# Mutating a nanobody against BcsD from Asaia

A tyrosine on a strand of the cellulose biosynthesis protein BcsD, from Asaia, was the landmark of this binding site, with CDR1, CDR2 and framework side chains of the starting nanobody gathered around it. All structures here were computed, and every verdict on binding is a prediction from a modelled interface, with nothing measured.

Target sequence: MISPDFSLFIHSLATELELQAGAEESDALLFSIGKRVAARLPLPHCHTTASFELECNAILALIGWGRIALEYDPQKNILHLYINDHPQVGALGKPVGTWFASFYAGALTAWFAQTGETVTLRHVTAASGNGLAFAVDARD

Starting nanobody: QVQLQESGGGLVQPGGSLRLSCAASGDISKLWTTGWYRQSPGKQRELVATIIGKRLAYHVYSVKGRFTISRENAKNAWYLQMNSLKPEDTGVYYCHAMDYFSRESWGQGTQVTVSS

A model of the two together, with the target as the first chain:
């Protein structure tokens, strides 16, 4: 069985999207795509950060899109969300490997909403090279 | 800022249960976190559990499975159900709230003693 390699197509799509629409519109599109994926792959009922992490990771493992970790810092009162082993784009130049940040923000925002939490995921700098990191902020 | 008042502490045997209540003076719907800390003898105050946002519960490892935090927005209150209590759970329990500007409110504390 031979699977198609979508890398060059995805890189070309990302490049063309940024050229045609600009970075802001590209991020908005990726966010919407993430929300659509979360709608098609809904979470079961989650009441704790541990169950949210577990159930999101079950879905992500099914589709091969990395894994998340939630870490609460009670000193700063910040809920952090880290994503590891996410798909990479950017071996061929721009866009680079963090291009999926807005996709993940869309999907996770929608998954949080499915638990009754309206949040904003603010992209923050990951300490190590392959990860994405967010701070989870309440929207209201 | 809201004013917080704990109730429900007391003396209980190992394996027993207690339910702590935190009553807030105002609308808690604007709080980012609403939770419980404890201070054991000779130790620093530490987080026990908190509700992040409206309903997403976080419990520290040492109490996971034994304690359950819950929140009732209509009553401006949140609770800590403590089951399977151990002597290590002895301490003063404080309710705590933080708004989106990192402004904190603390209760005065309620004593929980787990002893034979």
């Amino acid at each position: 069985m031979i699977s198609p390699d979508f890398s060059l197509f995805i890189h070309s799509l990302a490049t063309e999207l940024e050229l045609q629409a600009g970075a802001e519109e590209s991020d908005a599109l990726l966010f919407s795509i993430g929300k659509r994926v979360a709608a098609r792959l809904p979470l079961p009922h989650c009441h704790t950060t541990a169950s949210f992490e577990l159930e999101c990771n079950a879905i992500l493992a099914l589709i091969g899109w990395g894994r998340i970790a939630l870490e609460y810092d009670p000193q700063k009162n910040i809920l952090h969300l880290y994503i590891n082993d996410h798909p990479q784009v950017g071996a061929l130049g721009k866009p680079v490997g963090t291009w999926f940040a807005s996709f993940y923000a869309g999907a996770l925002t929608a998954w949080f909403a499915q638990t009754g939490e309206t949040v904003t995921l603010r992209h923050v700098t990951a300490a190590s090279g392959n990860g994405l990191a967010f701070a989870v902020d309440a929207r209201d | 800022q809201v004013q917080l008042q704990e109730s429900g502490g007391g003396l209980v045997q190992p394996g027993g249960s207690l339910r702590l209540s935190c009553a807030a003076s105002g609308d808690i719907s604007k709080l980012w976190t609403t939770g419980w800390y404890r201070q054991s003898p000779g130790k620093q105050r530490e987080l026990v559990a908190t509700i992040i946002g409206k309903r997403l519960a976080y419990h520290v490892y040492s109490v996971k499975g034994r304690f359950t935090i819950s929140r009732e927005n209509a009553k401006n209150a949140w609770y800590l159900q403590m089951n399977s209590l151990k002597p290590e759970d002895t301490g003063v329990y404080y309710c705590h709230a933080m708004d989106y500007f990192s402004r904190e409110s603390w209760g005065q504390g309620t004593q929980v003693t787990v002893s034979s």

Numbering runs sequentially along each chain, without an antibody scheme, and all mutations were in the binder.

At the start, binder Thr33, Leu47, Thr50, Ile52 and Tyr58 surrounded that tyrosine, target Tyr72. In CDR2, the backbone of Lys54, Arg55 and Leu56 hydrogen-bonded to target Glu117, while Ala57 paired with the backbone of target His47 and Thr49. The Leu56 side chain rested against target Thr48, Thr49, Phe112 and Glu117. Elsewhere, binder Trp32, Thr33 and Met98 met target Asn77, and binder Tyr100 lay on the target's C-terminal end.

## Trial 1: Thr33Ser, Gly53Trp and Ala57Ser

Combining Thr33Ser, Gly53Trp and Ala57Ser sharply reduced predicted binding relative to the start. Thr33 had hydrogen-bonded to target Asn77, Gly53 had grazed target Glu117, and Ala57 had paired with the target backbone. The variant could not be placed reliably. Tryptophan may have crowded a loop suited to glycine, but no single mutation could be blamed.

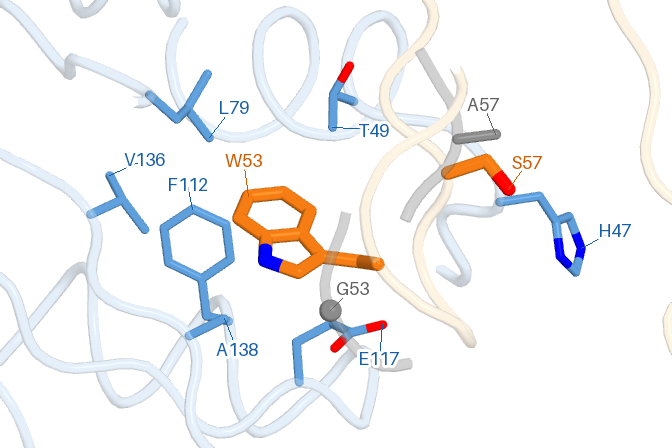
Gly53Trp and Ala57Ser, with old side chains in gray, new ones in orange, and target residues including His47, Thr49 and Glu117 in blue. Throughout, dashed lines are the polar contacts of just the one model drawn; some don't hold up in repeat predictions, and the text doesn't count them.

## Trial 2: Tyr100Phe

Tyr100Phe left predicted binding essentially unchanged and was not kept. Tyrosine had leaned on target Ala138 and Asp140, whereas phenylalanine, lacking the hydroxyl, only brushed Ala138. That packing apparently contributed little in this design.

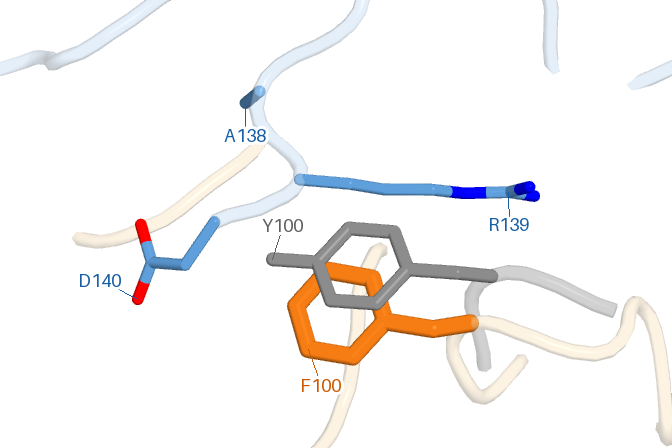
Tyr100Phe beside target Ala138, Arg139 and Asp140.

## Trial 3: Thr33Asn

Thr33Asn was computed to be about neutral, so threonine stayed. It had touched target Tyr72 and hydrogen-bonded to target Asn77; the longer amide bonded to Tyr72 instead. Binder Tyr37 gained a hydrogen bond to Asn77 while binder Trp32 lost its bond to that residue's backbone, suggesting a roughly even trade.

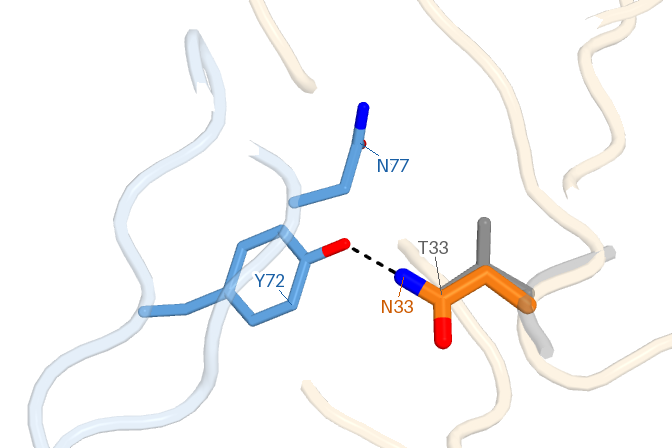
Thr33Asn with target Tyr72 and Asn77.

## Trial 4: Thr50His

Thr50His was expected to hurt badly. The compact threonine had sat directly against target Tyr72, and histidine gave no trustworthy binding pose. A rigid ring probably needed more room than this position offered.

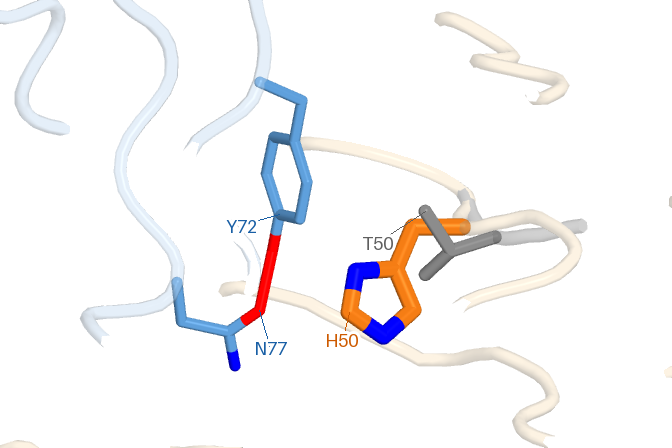
Thr50His near target Tyr72 and Asn77.

## Trial 5: Arg55Asn, Leu56Phe and Ala57Pro

With Arg55Asn, Leu56Phe and Ala57Pro, the modelled interface deteriorated severely. The original stretch had made backbone hydrogen bonds to target Glu117, His47 and Thr49, and the variant found no convincing placement. Proline lacks a backbone NH and could have broken the pairing at position 57, although the other mutations may also have mattered.

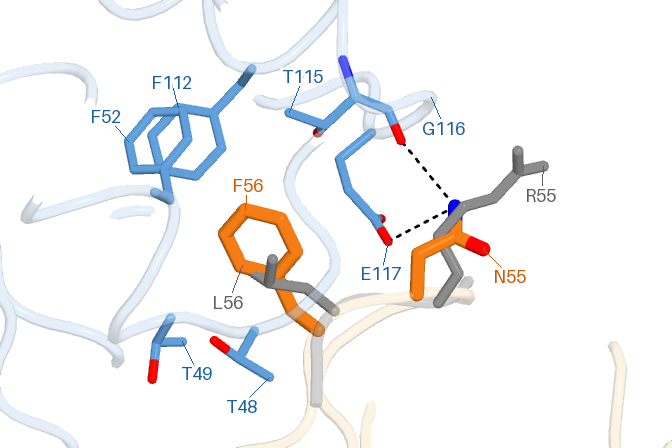
Leu56Phe and Arg55Asn among target Thr48, Thr49, Phe112, Gly116 and Glu117.

## Trial 6: Met98Asn

Met98Asn improved predicted binding and gave a new running best. Like methionine, asparagine packed against target Asn77. Meanwhile, binder Trp32 lost its hydrogen bond to the Asn77 backbone, and binder Thr33 stopped packing there. A short polar residue may have suited this polar neighbor, but the contacts did not explain the gain.

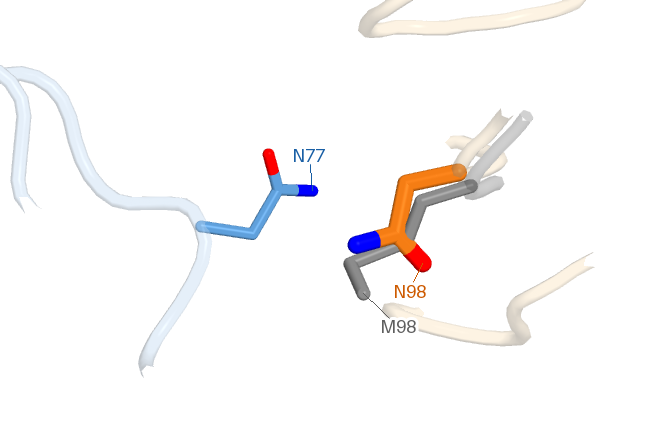
Met98Asn next to target Asn77.

## Trial 7: Ile52Tyr, Ala57Asn and Asn98Thr

The variant carrying Ile52Tyr, Ala57Asn and Asn98Thr was far inferior to the running best by the score. Ile52 had contacted target Tyr72 and Leu79, Ala57 had held the backbone pairing, and Asn98 had touched target Asn77. Without a dependable new pose, the cause remained unresolved.

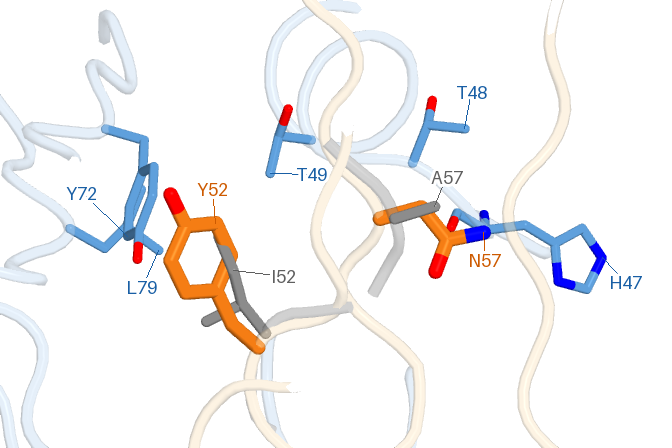
Ile52Tyr and Ala57Asn, laid onto the earlier design's pose, with target His47, Thr49, Tyr72 and Leu79.

## Trial 8: Leu56Asn

Leu56Asn was computed to be strongly unfavorable. Leucine had nestled against target Thr48 and Thr49, near Phe112, and the variant's position was uncertain. Asparagine is similar in size but polar, so the loss of hydrophobic packing was a likely cause.

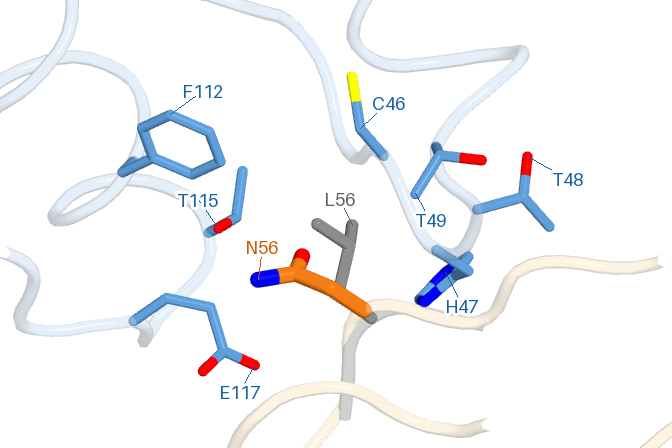
Leu56Asn, superimposed on the earlier design's pose, with target Thr48, Thr49, Phe112 and Glu117.

## Trial 9: Tyr58His

The modelled interface improved with Tyr58His, which joined Met98Asn in the running best. Histidine preserved the packing against target Thr49 and Tyr72 and added a hydrogen bond to Thr49. Its smaller ring plausibly put a nitrogen where tyrosine could offer no polar atom. Farther away, binder Trp32 regained its bond to the backbone of target Asn77, and binder Asn98 also bonded to that residue.

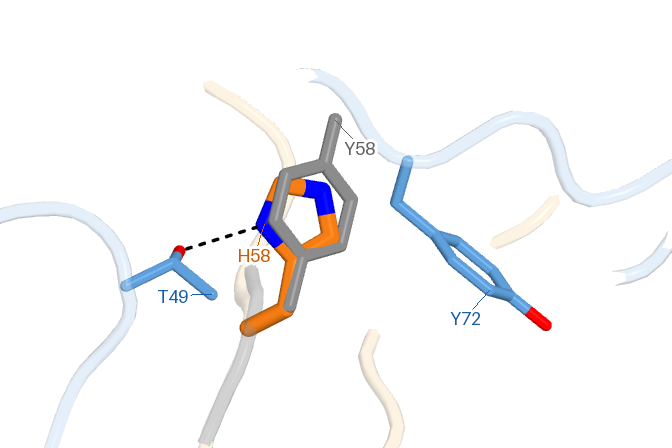
Tyr58His with target Thr49 and Tyr72.

## Trial 10: Leu56Tyr

Predicted binding was greatly reduced by Leu56Tyr. Leucine had fitted against target Thr48, Thr49 and Glu117, while tyrosine yielded no reliable complex. Taken with Leu56Asn, this suggested a spot that needed both nonpolar character and moderate size.

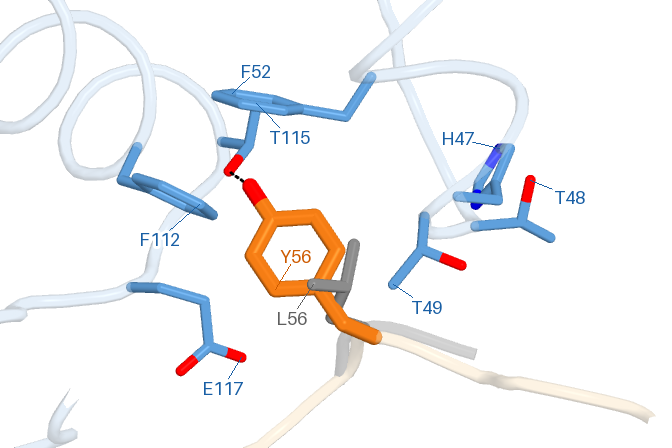
Leu56Tyr among target Thr48, Thr49, Phe112 and Glu117.

## Trial 11: Ala57Tyr

Ala57Tyr was expected to hurt and was dropped. Tyrosine kept alanine's backbone bonds to target His47 and Thr49 and its contact with target Thr48. Elsewhere, binder Tyr37 engaged target Pro74 and binder Glu104 bonded to target Asn77, but binder Thr33 and Asn98 lost their bonds to Asn77. The extra bulk may have shifted the whole nanobody.

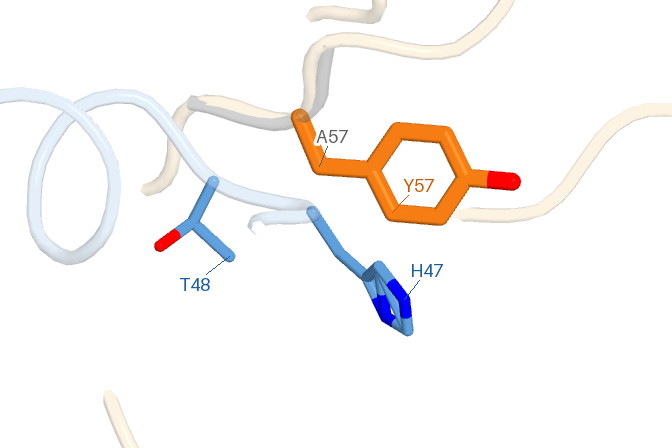
Ala57Tyr beside target His47 and Thr48.

## Trial 12: Thr50Tyr

Thr50Tyr made the modelled interface deteriorate drastically. Threonine had packed against target Tyr72, and no credible pose emerged for its replacement. As with histidine here, a ring seemed too much to accommodate.

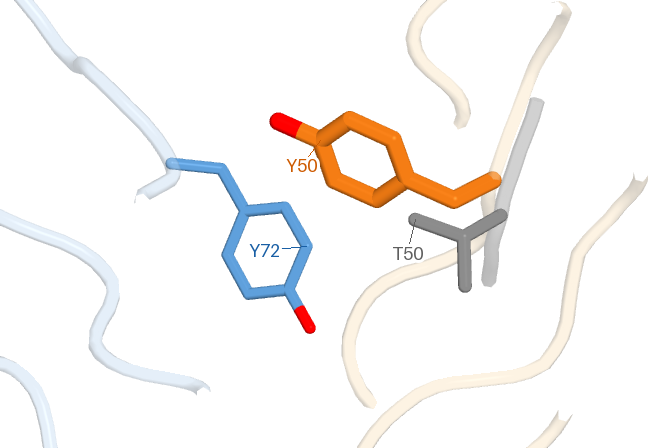
Thr50Tyr next to target Tyr72.

## Trial 13: Ala57His

By the score, Ala57His was inferior to the running best. The backbone pairing with target His47 and Thr49 survived, as did packing on target Thr48. Binder Tyr37 picked up contact with target Pro74, while binder Asn98 lost its bond to target Asn77. Again, a larger residue at position 57 found no new partner and seemed to disturb distant contacts.

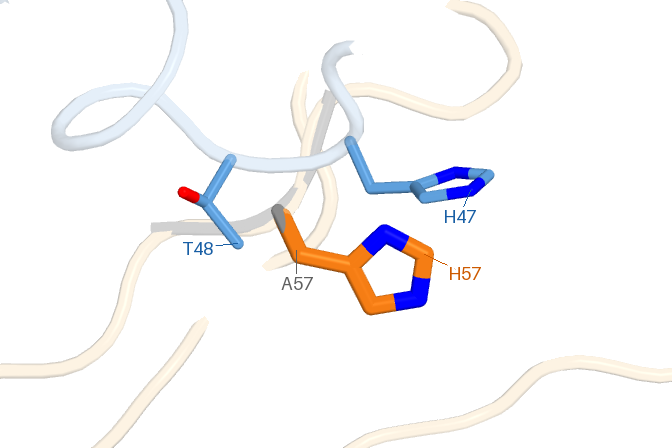
Ala57His beside target His47 and Thr48.

## Trial 14: Trp32Arg, Phe101Arg and Ser102Arg

Together, Trp32Arg, Phe101Arg and Ser102Arg were computed to be favorable, and all entered the running best. Trp32 had bonded to the backbone of target Asn77 and packed on target Ala138, whereas Arg32 only skimmed Asn77. Position 101 had no steady contact before or after, and Arg102 came near the like charge of target Arg122.

Binder Tyr37 gained packing on target Pro74 and a hydrogen bond to its backbone. However, binder Thr33 left target Tyr72, and both it and binder Asn98 lost bonds to Asn77. These contacts did not account for the improvement, and no one arginine could be credited.

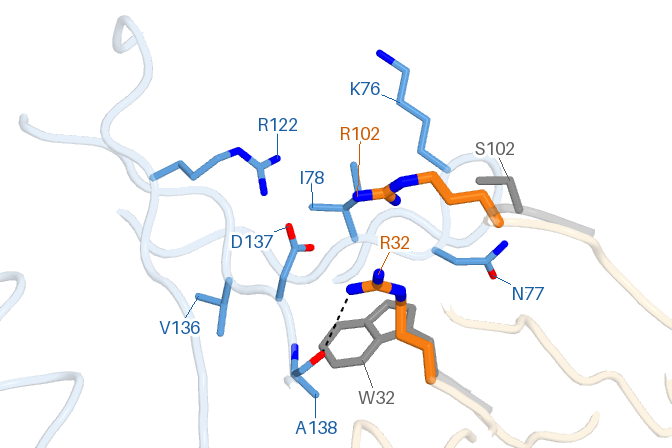
Trp32Arg and Ser102Arg with target Asn77, Arg122, Asp137 and Ala138.

## Trial 15: Ile52Phe and Asn98Asp

The pair Ile52Phe and Asn98Asp was superior by the score and was carried forward. Isoleucine had touched target Tyr72 and Leu79; phenylalanine spread across target Ile78, Leu79, Val136, Asp137 and Ala138. Asp98 kept only a glancing contact with target Asn77, and binder Arg102 no longer sat near target Arg122. A broad ring covering largely nonpolar strand residues was a plausible explanation, but the added negative charge might also have helped, and neither mutation was tested alone.

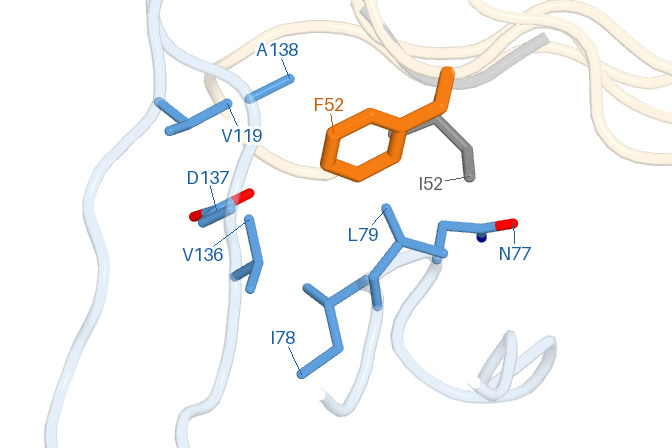
Ile52Phe with target Ile78, Leu79, Val136, Asp137 and Ala138.

## Trial 16: Arg32Met, Thr50Met and Arg55Phe

Arg32Met, Thr50Met and Arg55Phe jointly reduced predicted binding. In the running best, Arg32 had by now formed a salt bridge with target Asp137 and hydrogen bonds to the backbone of target Lys76 and Asn77. Uncharged methionine made only faint contact with target Asn77 and Ala138.

Met50 still packed on target Tyr72, and Phe55 kept the backbone bond to target Glu117 while touching Gly116. Binder Arg102 and Glu104 gained bonds to Asn77, but binder Phe52 and His58 lost some packing. Losing Arg32's polar contacts was a reasonable suspect, though it was not isolated.

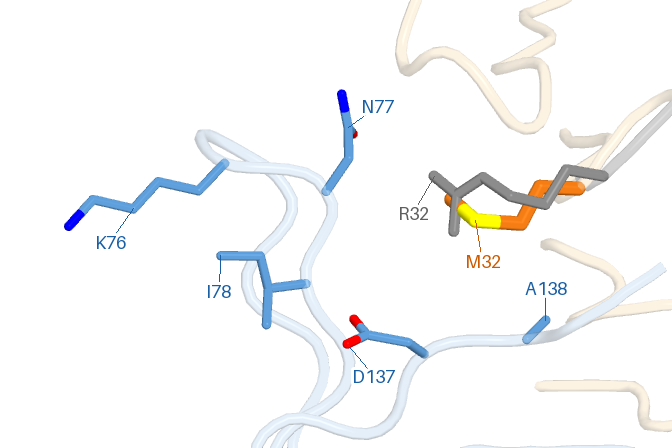
Arg32Met near target Lys76, Asn77 and Asp137.

## Trial 17: Arg55Asn

Arg55Asn was expected to make little difference, and the running best kept arginine. Both residues bonded to target Glu117 through their backbone, which probably explained why the side chain's length and charge mattered so little.

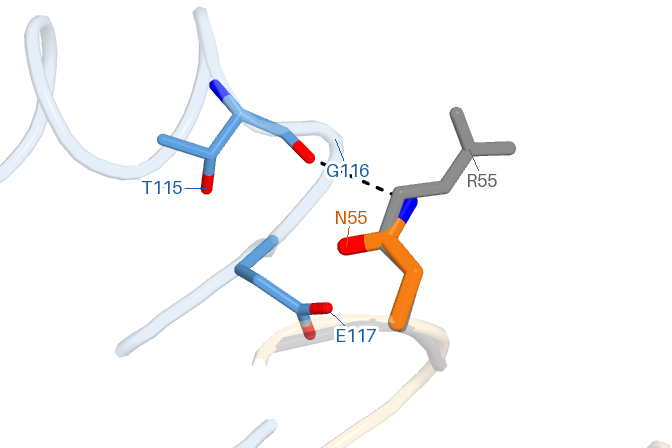
Arg55Asn with target Thr115, Gly116 and Glu117.

## Trial 18: Phe52Tyr, Lys54Arg and Tyr100Asn

The combination of Phe52Tyr, Lys54Arg and Tyr100Asn was computed to be unfavorable. Tyr52 hydrogen-bonded to the backbone of target Leu79 and Val136 and touched target Tyr72, but no longer packed on target Val136 or Asp137. Arg54 retained the backbone bond to target Glu117. Tyr100 had rested on target Arg139 and Asp140, while the shorter Asn100 scarcely reached Asp140.

Binder Arg32 also lost its salt bridge and its bond to target Lys76, and binder Tyr37 stopped packing on target Pro74. The new hydrogen bonds apparently did not offset these losses, whichever mutation caused them.

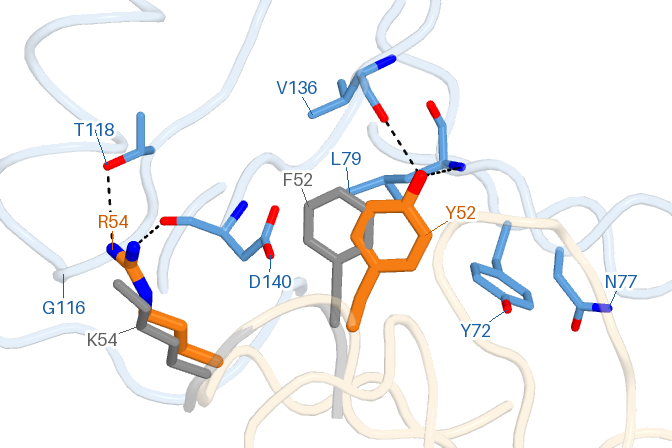
Phe52Tyr and Lys54Arg with target Tyr72, Leu79, Gly116 and Val136.

## The final design

The overall best came from trial 15, with predicted binding greatly improved over the start. It carried Trp32Arg, Ile52Phe, Tyr58His, Met98Asp (by way of asparagine), Phe101Arg and Ser102Arg.

Final sequence: QVQLQESGGGLVQPGGSLRLSCAASGDISKLRTTGWYRQSPGKQRELVATIFGKRLAHHVYSVKGRFTISRENAKNAWYLQMNSLKPEDTGVYYCHADDYRRRESWGQGTQVTVSS

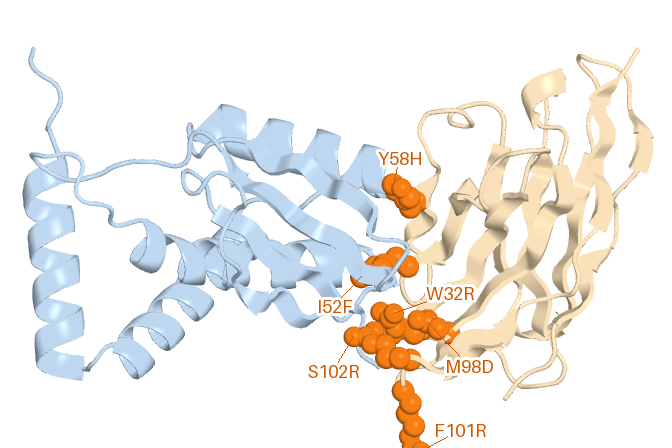
The whole final complex, with the target in pale blue, the binder in pale orange, and side chains that differ from the start as orange spheres.

## What this target wanted from a binder

The predictions favored an interface carried by CDR2, with its backbone bonded to target His47, Thr49 and Glu117. They preferred a medium-sized hydrophobic leucine at binder position 56, a small alanine at 57, and a compact threonine at 50 against target Tyr72. Histidine at 58 combined ring packing with a hydrogen bond to target Thr49. Phenylalanine at 52, introduced alongside another mutation, covered the patch around target Leu79 and Val136. Position 55 accepted arginine or asparagine.

Around target Asn77 and Asp137, the predictions leaned toward polar partners. These included a short polar residue at binder position 98 and arginines at 32 and 102, which both ended up salt-bridged to Asp137, although their separate contributions were unknown. Framework Tyr37 and Leu47 added contacts with target Pro74 and Tyr72, respectively.

The models argued most strongly against rings at binder position 50 and asparagine or tyrosine at 56, and less strongly against bulky rings at 57. Gaining a hydrogen bond was no guarantee of better predicted binding when existing contacts were lost along the way.